# Fitting a nanobody to the helices of HPr

How do you cover a greasy patch of protein when charged side chains crowd its edges? Burying nonpolar surface is favorable, but any charge stripped of water along the way needs a new partner. That is the problem at this mostly helical site on phosphocarrier protein HPr from a gammaproteobacterium, where leucine, alanine and phenylalanine lie among glutamates and arginines.

The target sequence: MSEPMVIRHCCKIVNNHGLHTRSAAAIVELAKRFQCSIVLSSDKGESDATDMLRLMLLEASIDKEICIEASGEGAKEAVIAMTELIETGFGE

The starting nanobody: EVQLVESGGGLVQAGGSLRLSCVASGISLKNRLLAWYRQPPGNERDWVATIIKTVPIYADSVKGRFTVSRDNAKNTLYLQMNSLEPEDTATYYCWDFQNMIWGQGTLVTVSS

In silico complex, binder last:
Amino acid sequence: MSEPMVIRHCCKIVNNHGLHTRSAAAIVELAKRFQCSIVLSSDKGESDATDMLRLMLLEASIDKEICIEASGEGAKEAVIAMTELIETGFGE
Amino acid sequence: EVQLVESGGGLVQAGGSLRLSCVASGISLKNRLLAWYRQPPGNERDWVATIIKTVPIYADSVKGRFTVSRDNAKNTLYLQMNSLEPEDTATYYCWDFQNMIWGQGTLVTVSS
């Protein structure tokens, strides 16, 4: 098997409440629609983008950096979509 | 009051096309996680497509035939449905994940 191509991008949390229950749920819903592996990380650790509880443990508050890594089919699109969700403040 | 109103459904022959609209009031659809779902008669709601800003994602059953888009100036979410098949018969709903609300639905019937 060839080594997977990993696409990585980091951005900042822009909404006042940061990564909380509703915004984490939005991440999970978006991630479920892609066929690729997506991992989010912060200075507190990392989480698969489909793991609601571990996402909240990233403790990403406003102005904190969060990084997106994706690999597999559609990884580039996944990173773009996840970046859009974060940079729009999860619709807040 | 926040409302989503779907329209554009109707009766169409197989192979035909329809464009569904979902007009929002009380909220702006800009930068929101929005989706189309459908409920075939006697079945549960199935996911069809999702869009945030620019990147659309589709269920395998509709890829290449359906296109989701958003017009922020009109506060409207669209679903362009081409090459319709009888199995596409369903009530179609738009969904705003952030407010967790459904529209009232618009019925699409595809006859053979």
């Amino acid at each position: 098997m060839s080594e997977p191509m990993v696409i990585r991008h980091c951005c900042k949390i822009v909404n006042n409440h940061g990564l909380h229950t509703r915004s984490a749920a939005a991440i999970v819903e978006l991630a479920k629609r892609f066929q690729c592996s997506i991992v989010l990380s912060s200075d507190k650790g990392e989480s698969d983008a489909t793991d609601m509880l571990r996402l909240m443990l990233l403790e990403a508050s406003i102005d904190k950096e969060i990084c997106i890594e994706a690999s597999g089919e559609g990884a580039k699109e996944a990173v773009i979509a996840m970046t859009e969700l974060i940079e729009t403040g999860f619709g807040e | 009051e926040v409302q989503l109103v779907e329209s554009g459904g109707g009766l169409v022959q197989a192979g035909g096309s329809l464009r569904l609209s979902c007009v929002a009031s009380g909220i702006s659809l800009k930068n929101r996680l929005l989706a189309w779902y459908r409920q075939p008669p006697g079945n549960e709601r199935d996911w069809v497509a999702t869009i945030i800003k620019t990147v659309p994602i589709y269920a395998d059953s509709v890829k290449g035939r359906f296109t989701v888009s958003r017009d922020n100036a009109k506060n409207t979410l669209y679903l362009q449905m081409n090459s319709l098949e009888p199995e596409d018969t369903a009530t179609y709903y738009c969904w705003d994940f952030q407010n967790m609300i459904w529209g009232q639905g618009t019925l699409v019937t595809v006859s053979s």

All structures and outcomes here are model predictions, not experimental results. Residues are numbered sequentially along each chain, without an antibody numbering scheme. Each design makes replacements in the incumbent, the best binder so far, and is compared with it.

1. The first design is Asn31Ser + Ile57Phe, and predicted affinity worsens. In the starting binder, Asn31 in CDR1 rests on the target's Thr88, and Ile57 in CDR2 lies against its Arg33 and Phe34. The variant has no reliable pose, so neither replacement can be singled out. The starting design stays.

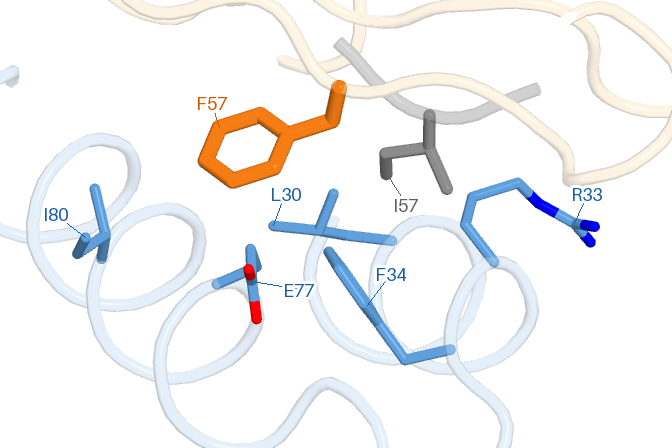
Ile57Phe near the target's Arg33 and Phe34, with the old side chain gray, the new one orange and target residues blue. Only one of the repeated predictions is pictured each time, with dashes for its possible hydrogen bonds; the description keeps to bonds found in a majority of the models.

2. On this prediction, Ile52Val + Phe97Leu makes binding stronger. Val52 in CDR2 keeps the target's Leu30, Glu84 and Leu85 but leaves Ala81. Leu97 in CDR3 keeps its Ala26 and Glu29 but leaves Ala25. Smaller nonpolar groups may sit more easily against the helices, though their separate effects are unknown. Both carry forward.

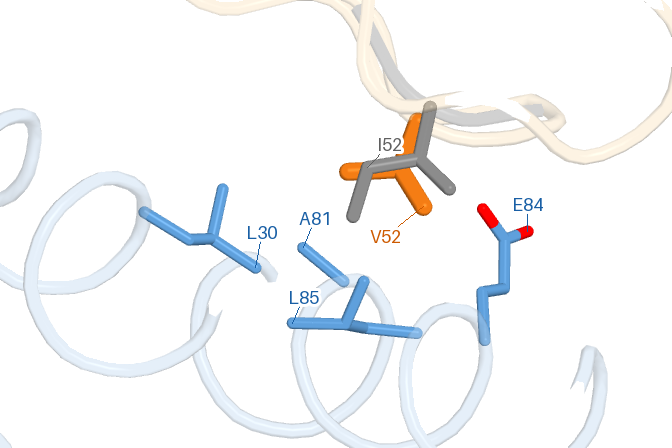
Ile52Val beside the target's Leu30, Ala81, Glu84 and Leu85.

3. For Val55Trp, the predicted outcome is a loss of affinity. Like valine, this CDR2 tryptophan covers the target's Ile80 and Ala81, and it also reaches Glu77. Meanwhile the binder's Lys53 shifts its packing from target Glu84 to Thr88, suggesting that the bulky ring displaces the loop. Valine stays.

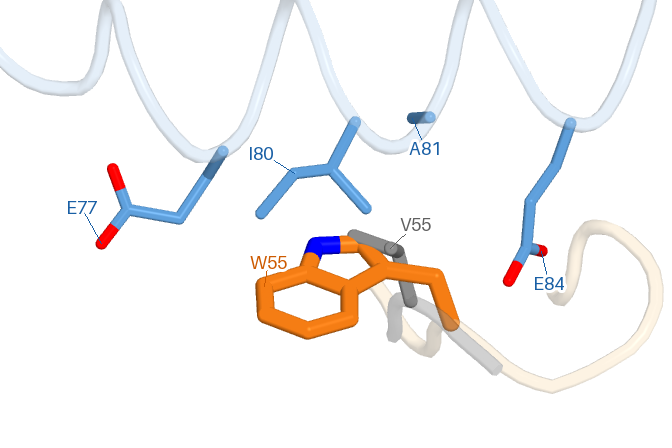
Val55Trp with the target's Glu77, Ile80, Ala81 and Glu84.

4. Carrying Arg32Lys, the binder is expected to attach more firmly. The CDR1 arginine only grazes the target's Gly91, whereas lysine settles against it and hydrogen-bonds to its backbone. The smaller charged tip may fit this target loop more easily. Lys32 joins the incumbent.

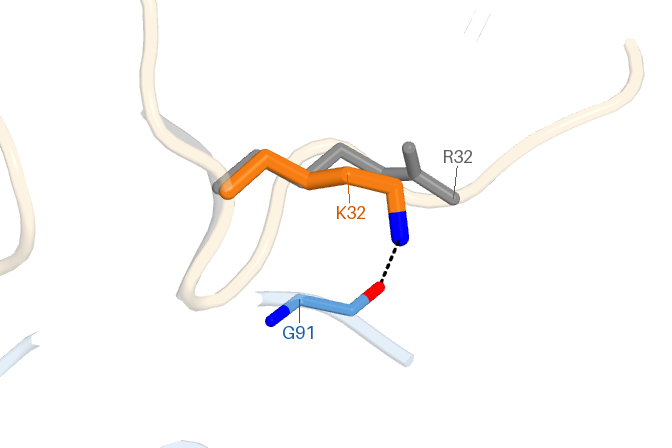
Arg32Lys next to the target's Gly91.

5. Once Thr54Ile is introduced, the modelled interaction weakens. Thr54 in CDR2 nestles against the target's Glu84 and hydrogen-bonds to it through both backbone and side chain. Isoleucine keeps only the backbone bond, and the binder's Tyr37 also loses its bond to target Arg33. A hydroxyl probably suits the carboxylate better than a hydrocarbon does, and threonine remains.

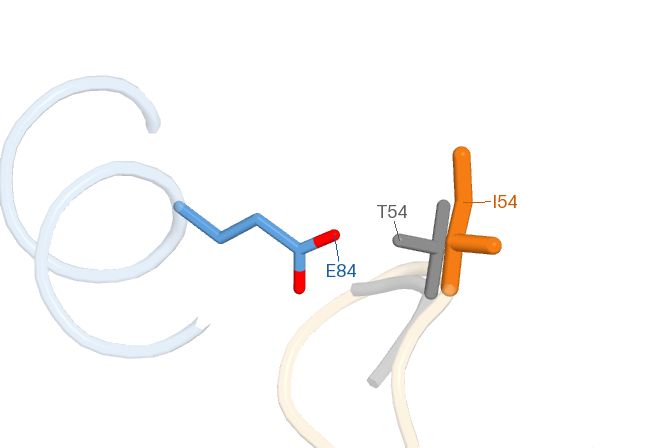
Thr54Ile beside the target's Glu84.

6. Thr50Tyr underperforms the incumbent in predicted binding. The CDR2 threonine hardly reaches the target's Leu30 and Arg33. Tyrosine presses against Glu29 and Arg33 and hydrogen-bonds to Glu29, but the bond from framework Tyr37 to Arg33 disappears. The ring seems to intrude on an existing polar arrangement, and it is dropped.

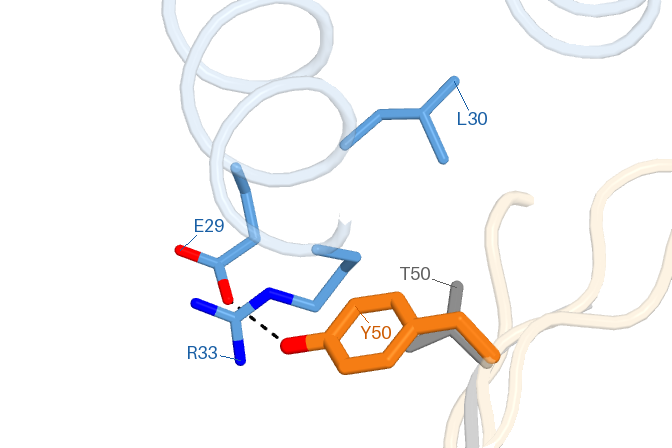
Thr50Tyr among the target's Glu29, Leu30 and Arg33.

7. Next is Ile57Ser, and computed affinity worsens sharply. No dependable pose emerges. Isoleucine covers the target's Arg33 and Phe34, and a small polar serine presumably cannot replace that nonpolar surface. Ile57 stays.

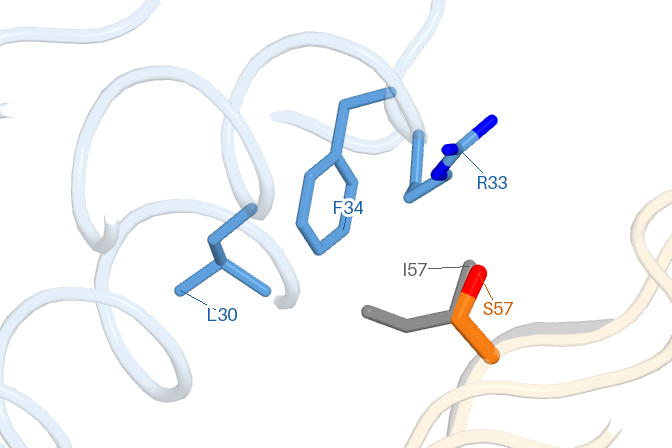
Ile57Ser overlaid on the incumbent's pose, near the target's Leu30, Arg33 and Phe34.

8. Leu33Ser + Leu97Ser would, by prediction, make binding much weaker. The binder's Leu33 in CDR1 brushes the target's Ala26, Glu29, Leu30 and Leu85, while Leu97 lies against Ala26 and Glu29. With two serines the pose is uncertain, plausibly because this shared patch loses its nonpolar cover. Both leucines are retained.

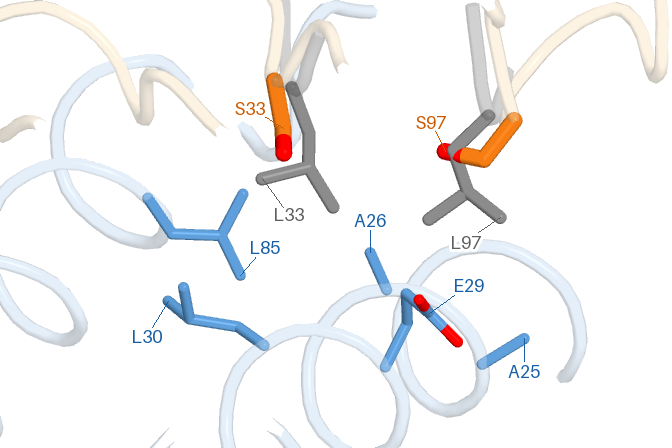
Leu33Ser + Leu97Ser overlaid on the incumbent's pose, near the target's Ala26, Glu29, Leu30 and Leu85.

9. With Asn31Asp + Ile57Glu, the forecast is a large loss of affinity. The contacts with the target's Thr88, Arg33 and Phe34 give way to an unresolved pose. Glutamate might seem a natural partner for Arg33, but it removes nonpolar surface, and both replacements bring negative charge to an already acidic site. Either could be responsible, and neither is kept.

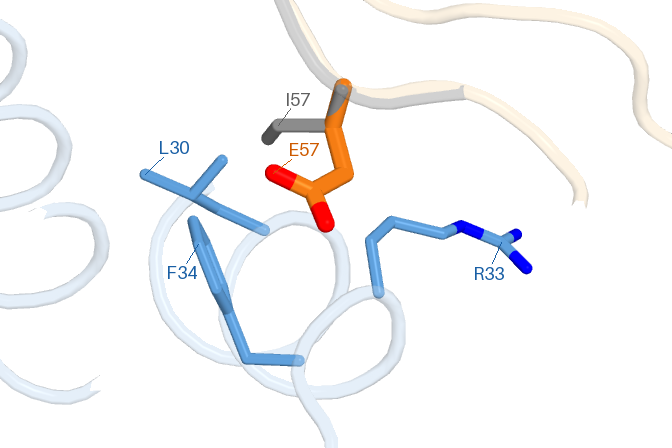
Ile57Glu overlaid on the incumbent's pose, near the target's Leu30, Arg33 and Phe34.

10. With Leu33Met, the binder should hold on more firmly, according to the prediction. Where leucine only skims the target's Ala26, Glu29, Leu30 and Leu85, methionine packs against them all. Its longer, flexible chain probably fills the space between the helices. The binder's Lys53 also gains contact with target Thr88, and Met33 carries forward.

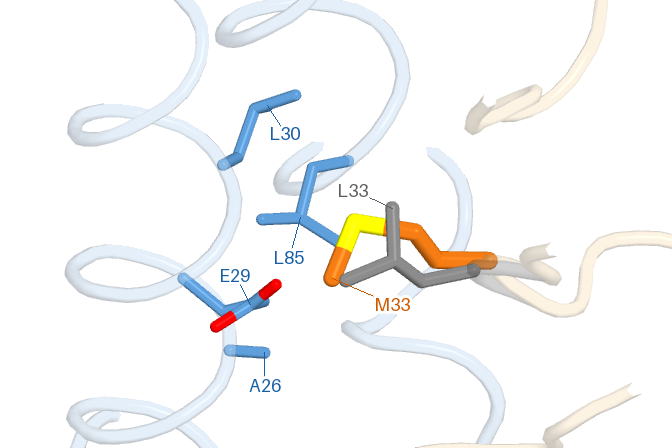
Leu33Met among the target's Ala26, Glu29, Leu30 and Leu85.

11. When Gln98Tyr + Asn99Asp enters CDR3, the predicted interaction strengthens. Tyr98 keeps glutamine's backbone bond to the target's Arg22 and gives up the bond to Phe90's backbone. It now spreads across Arg22, Phe90, Gly91 and Glu92 and hydrogen-bonds to Glu92. Asp99 just reaches Arg22, where asparagine has no lasting contact. Broader packing and charge attraction may both help, and the pair joins the incumbent.

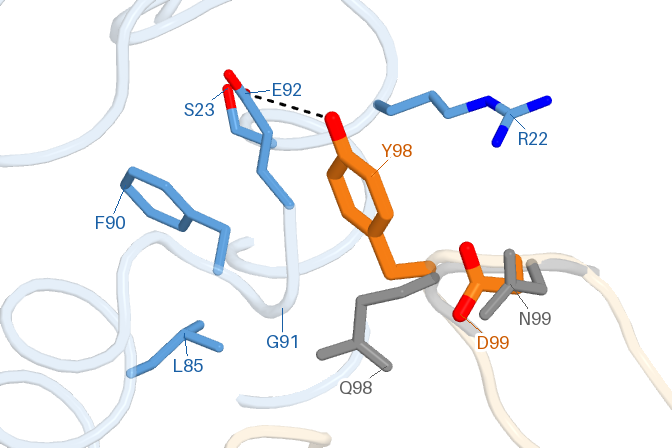
Gln98Tyr + Asn99Asp with the target's Arg22, Phe90, Gly91 and Glu92.

12. Leu97Lys falls far below the incumbent in modelled affinity. Leucine sits on the target's Ala26 and Glu29, while the lysine variant finds no convincing pose. Despite the nearby glutamate, this spot appears to need nonpolar packing more than an opposite charge. Leucine stays.

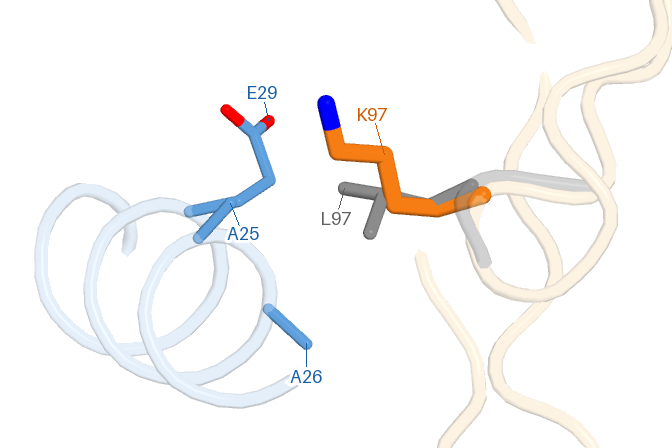
Leu97Lys overlaid on the incumbent's pose, near the target's Ala25, Ala26 and Glu29.

13. Then comes Lys32Arg + Ile57Met, and predicted affinity worsens. Arginine this time matches lysine's contacts with the target's Gly91, so that hydrogen bond alone cannot explain design 4. Met57 keeps target Arg33 and Phe34 and adds Leu30. Elsewhere, the binder's Lys53 and Trp95 lose contact with target Thr88 and Glu29 respectively, and its Tyr98 loses the bond to Glu92. These losses may outweigh the gain, and the incumbent stands.

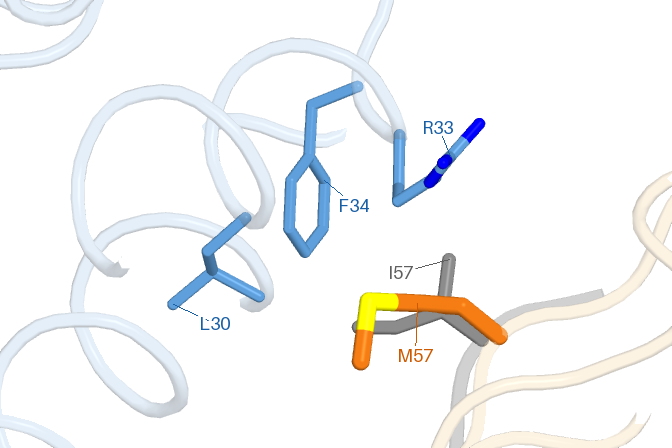
Ile57Met against the target's Leu30, Arg33 and Phe34.

14. Lys32Tyr + Lys53Arg is predicted to make binding far weaker. In the incumbent, Lys32 bonds to the target's Gly91, while Lys53 in CDR2 lies along Glu84 and Thr88, bonding to Glu84 through its backbone. The bulkier pair gives no trustworthy pose, leaving the cause unclear. Both lysines remain.

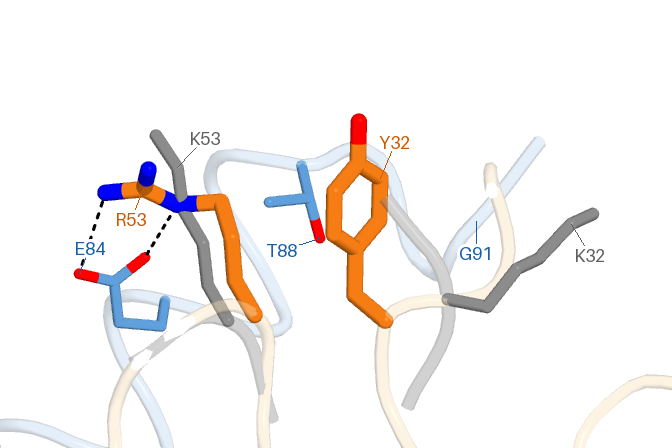
Lys32Tyr + Lys53Arg near the target's Glu84, Thr88 and Gly91.

15. For Val52Pro + Ile57Tyr, the computed outcome is a steep loss of affinity. Valine rests on the target's Leu30, Glu84 and Leu85, and isoleucine on Arg33 and Phe34, but the variant cannot be placed with confidence. Proline could distort CDR2, or tyrosine could fit poorly. Neither is adopted.

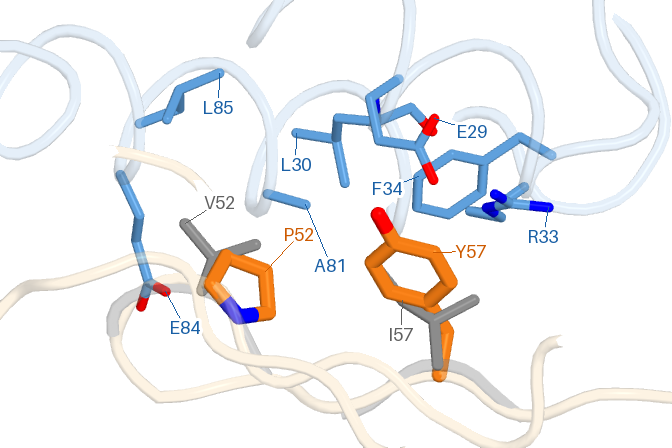
Val52Pro + Ile57Tyr overlaid on the incumbent's pose, near the target's Leu30, Arg33, Phe34, Glu84 and Leu85.

16. Bearing Met33Phe + Asp99Gly, the binder is expected to attach much less firmly. Phenylalanine meets the same target residues as methionine, and glycine still grazes target Arg22. However, the binder's Val55 loses its backbone bond to Glu84, and its Trp95 leaves Glu29. A rigid ring or a lost charge may matter, but the contacts hardly explain so large a drop. The incumbent holds.

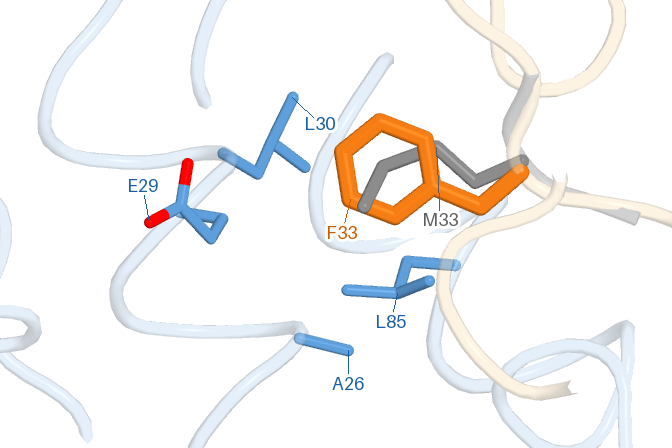
Met33Phe among the target's Ala26, Glu29, Leu30 and Leu85.

17. After Lys53Gly, the modelled interaction persists about unaltered. Glycine makes only glancing contact with the target's Glu84 and Thr88. The bonds to Glu84 from this position's backbone, the binder's Thr54 side chain and its Val55 backbone all go, as does Met33's contact with target Ala26. The contacts do not explain this tolerance, which cautions against treating any one of those bonds as essential. Lys53 stays.

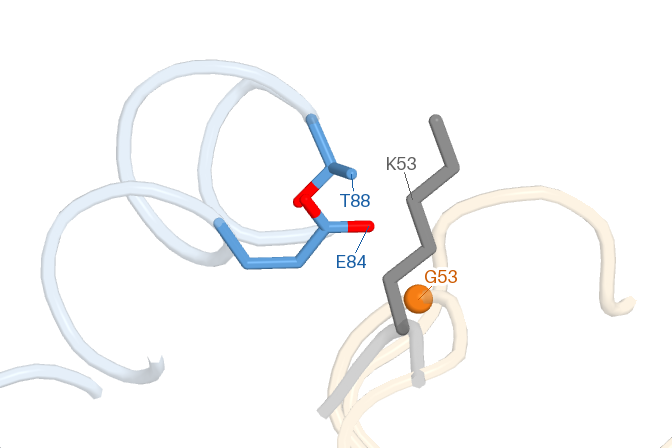
Lys53Gly beside the target's Glu84 and Thr88.

The best binder overall is design 11, carrying Arg32Lys + Leu33Met + Ile52Val + Phe97Leu + Gln98Tyr + Asn99Asp. It has a confidently modelled interface and is predicted to bind far better than the starting nanobody.

Its sequence: EVQLVESGGGLVQAGGSLRLSCVASGISLKNKMLAWYRQPPGNERDWVATIVKTVPIYADSVKGRFTVSRDNAKNTLYLQMNSLEPEDTATYYCWDLYDMIWGQGTLVTVSS

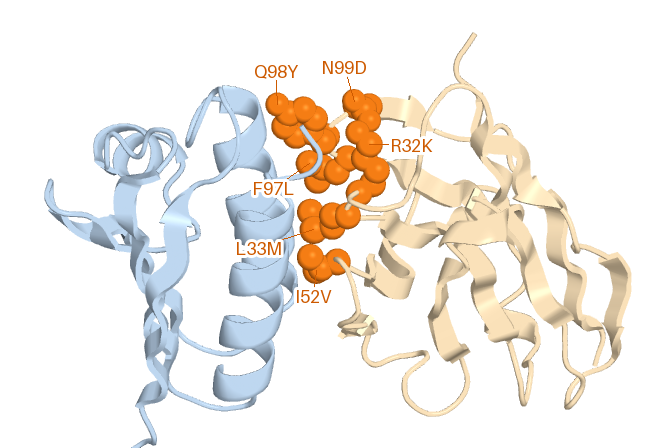
The final complex, with HPr pale blue, the binder pale orange and side chains that differ from the start as orange spheres.

So what does this target want? The predictions favor moderately sized nonpolar side chains over its helices: binder Met33 bridging target Ala26, Leu30 and Leu85, Val52 on Leu30 and Leu85, Val55 on Ile80 and Ala81, Ile57 on Arg33 and Phe34, and Leu97 on Ala26 and Glu29.

Around that core they favor hydrogen-bonding groups: binder Lys32 for the backbone of target Gly91, Thr54 for Glu84, and framework Tyr37 for Glu29 and Arg33. Tyr98, tested only together with Asp99, spans the target's Arg22 and its terminal loop. Position 53 tolerates losing its side chain.

The predictions argue against large rings at binder positions 50 and 55, isoleucine at 54, serine at 57 and lysine at 97. Every design that replaces Ile57 fares worse, although only serine is tested alone. Above all, they favor side chains that fit without disturbing their neighbors' contacts, even over those that touch more of the target.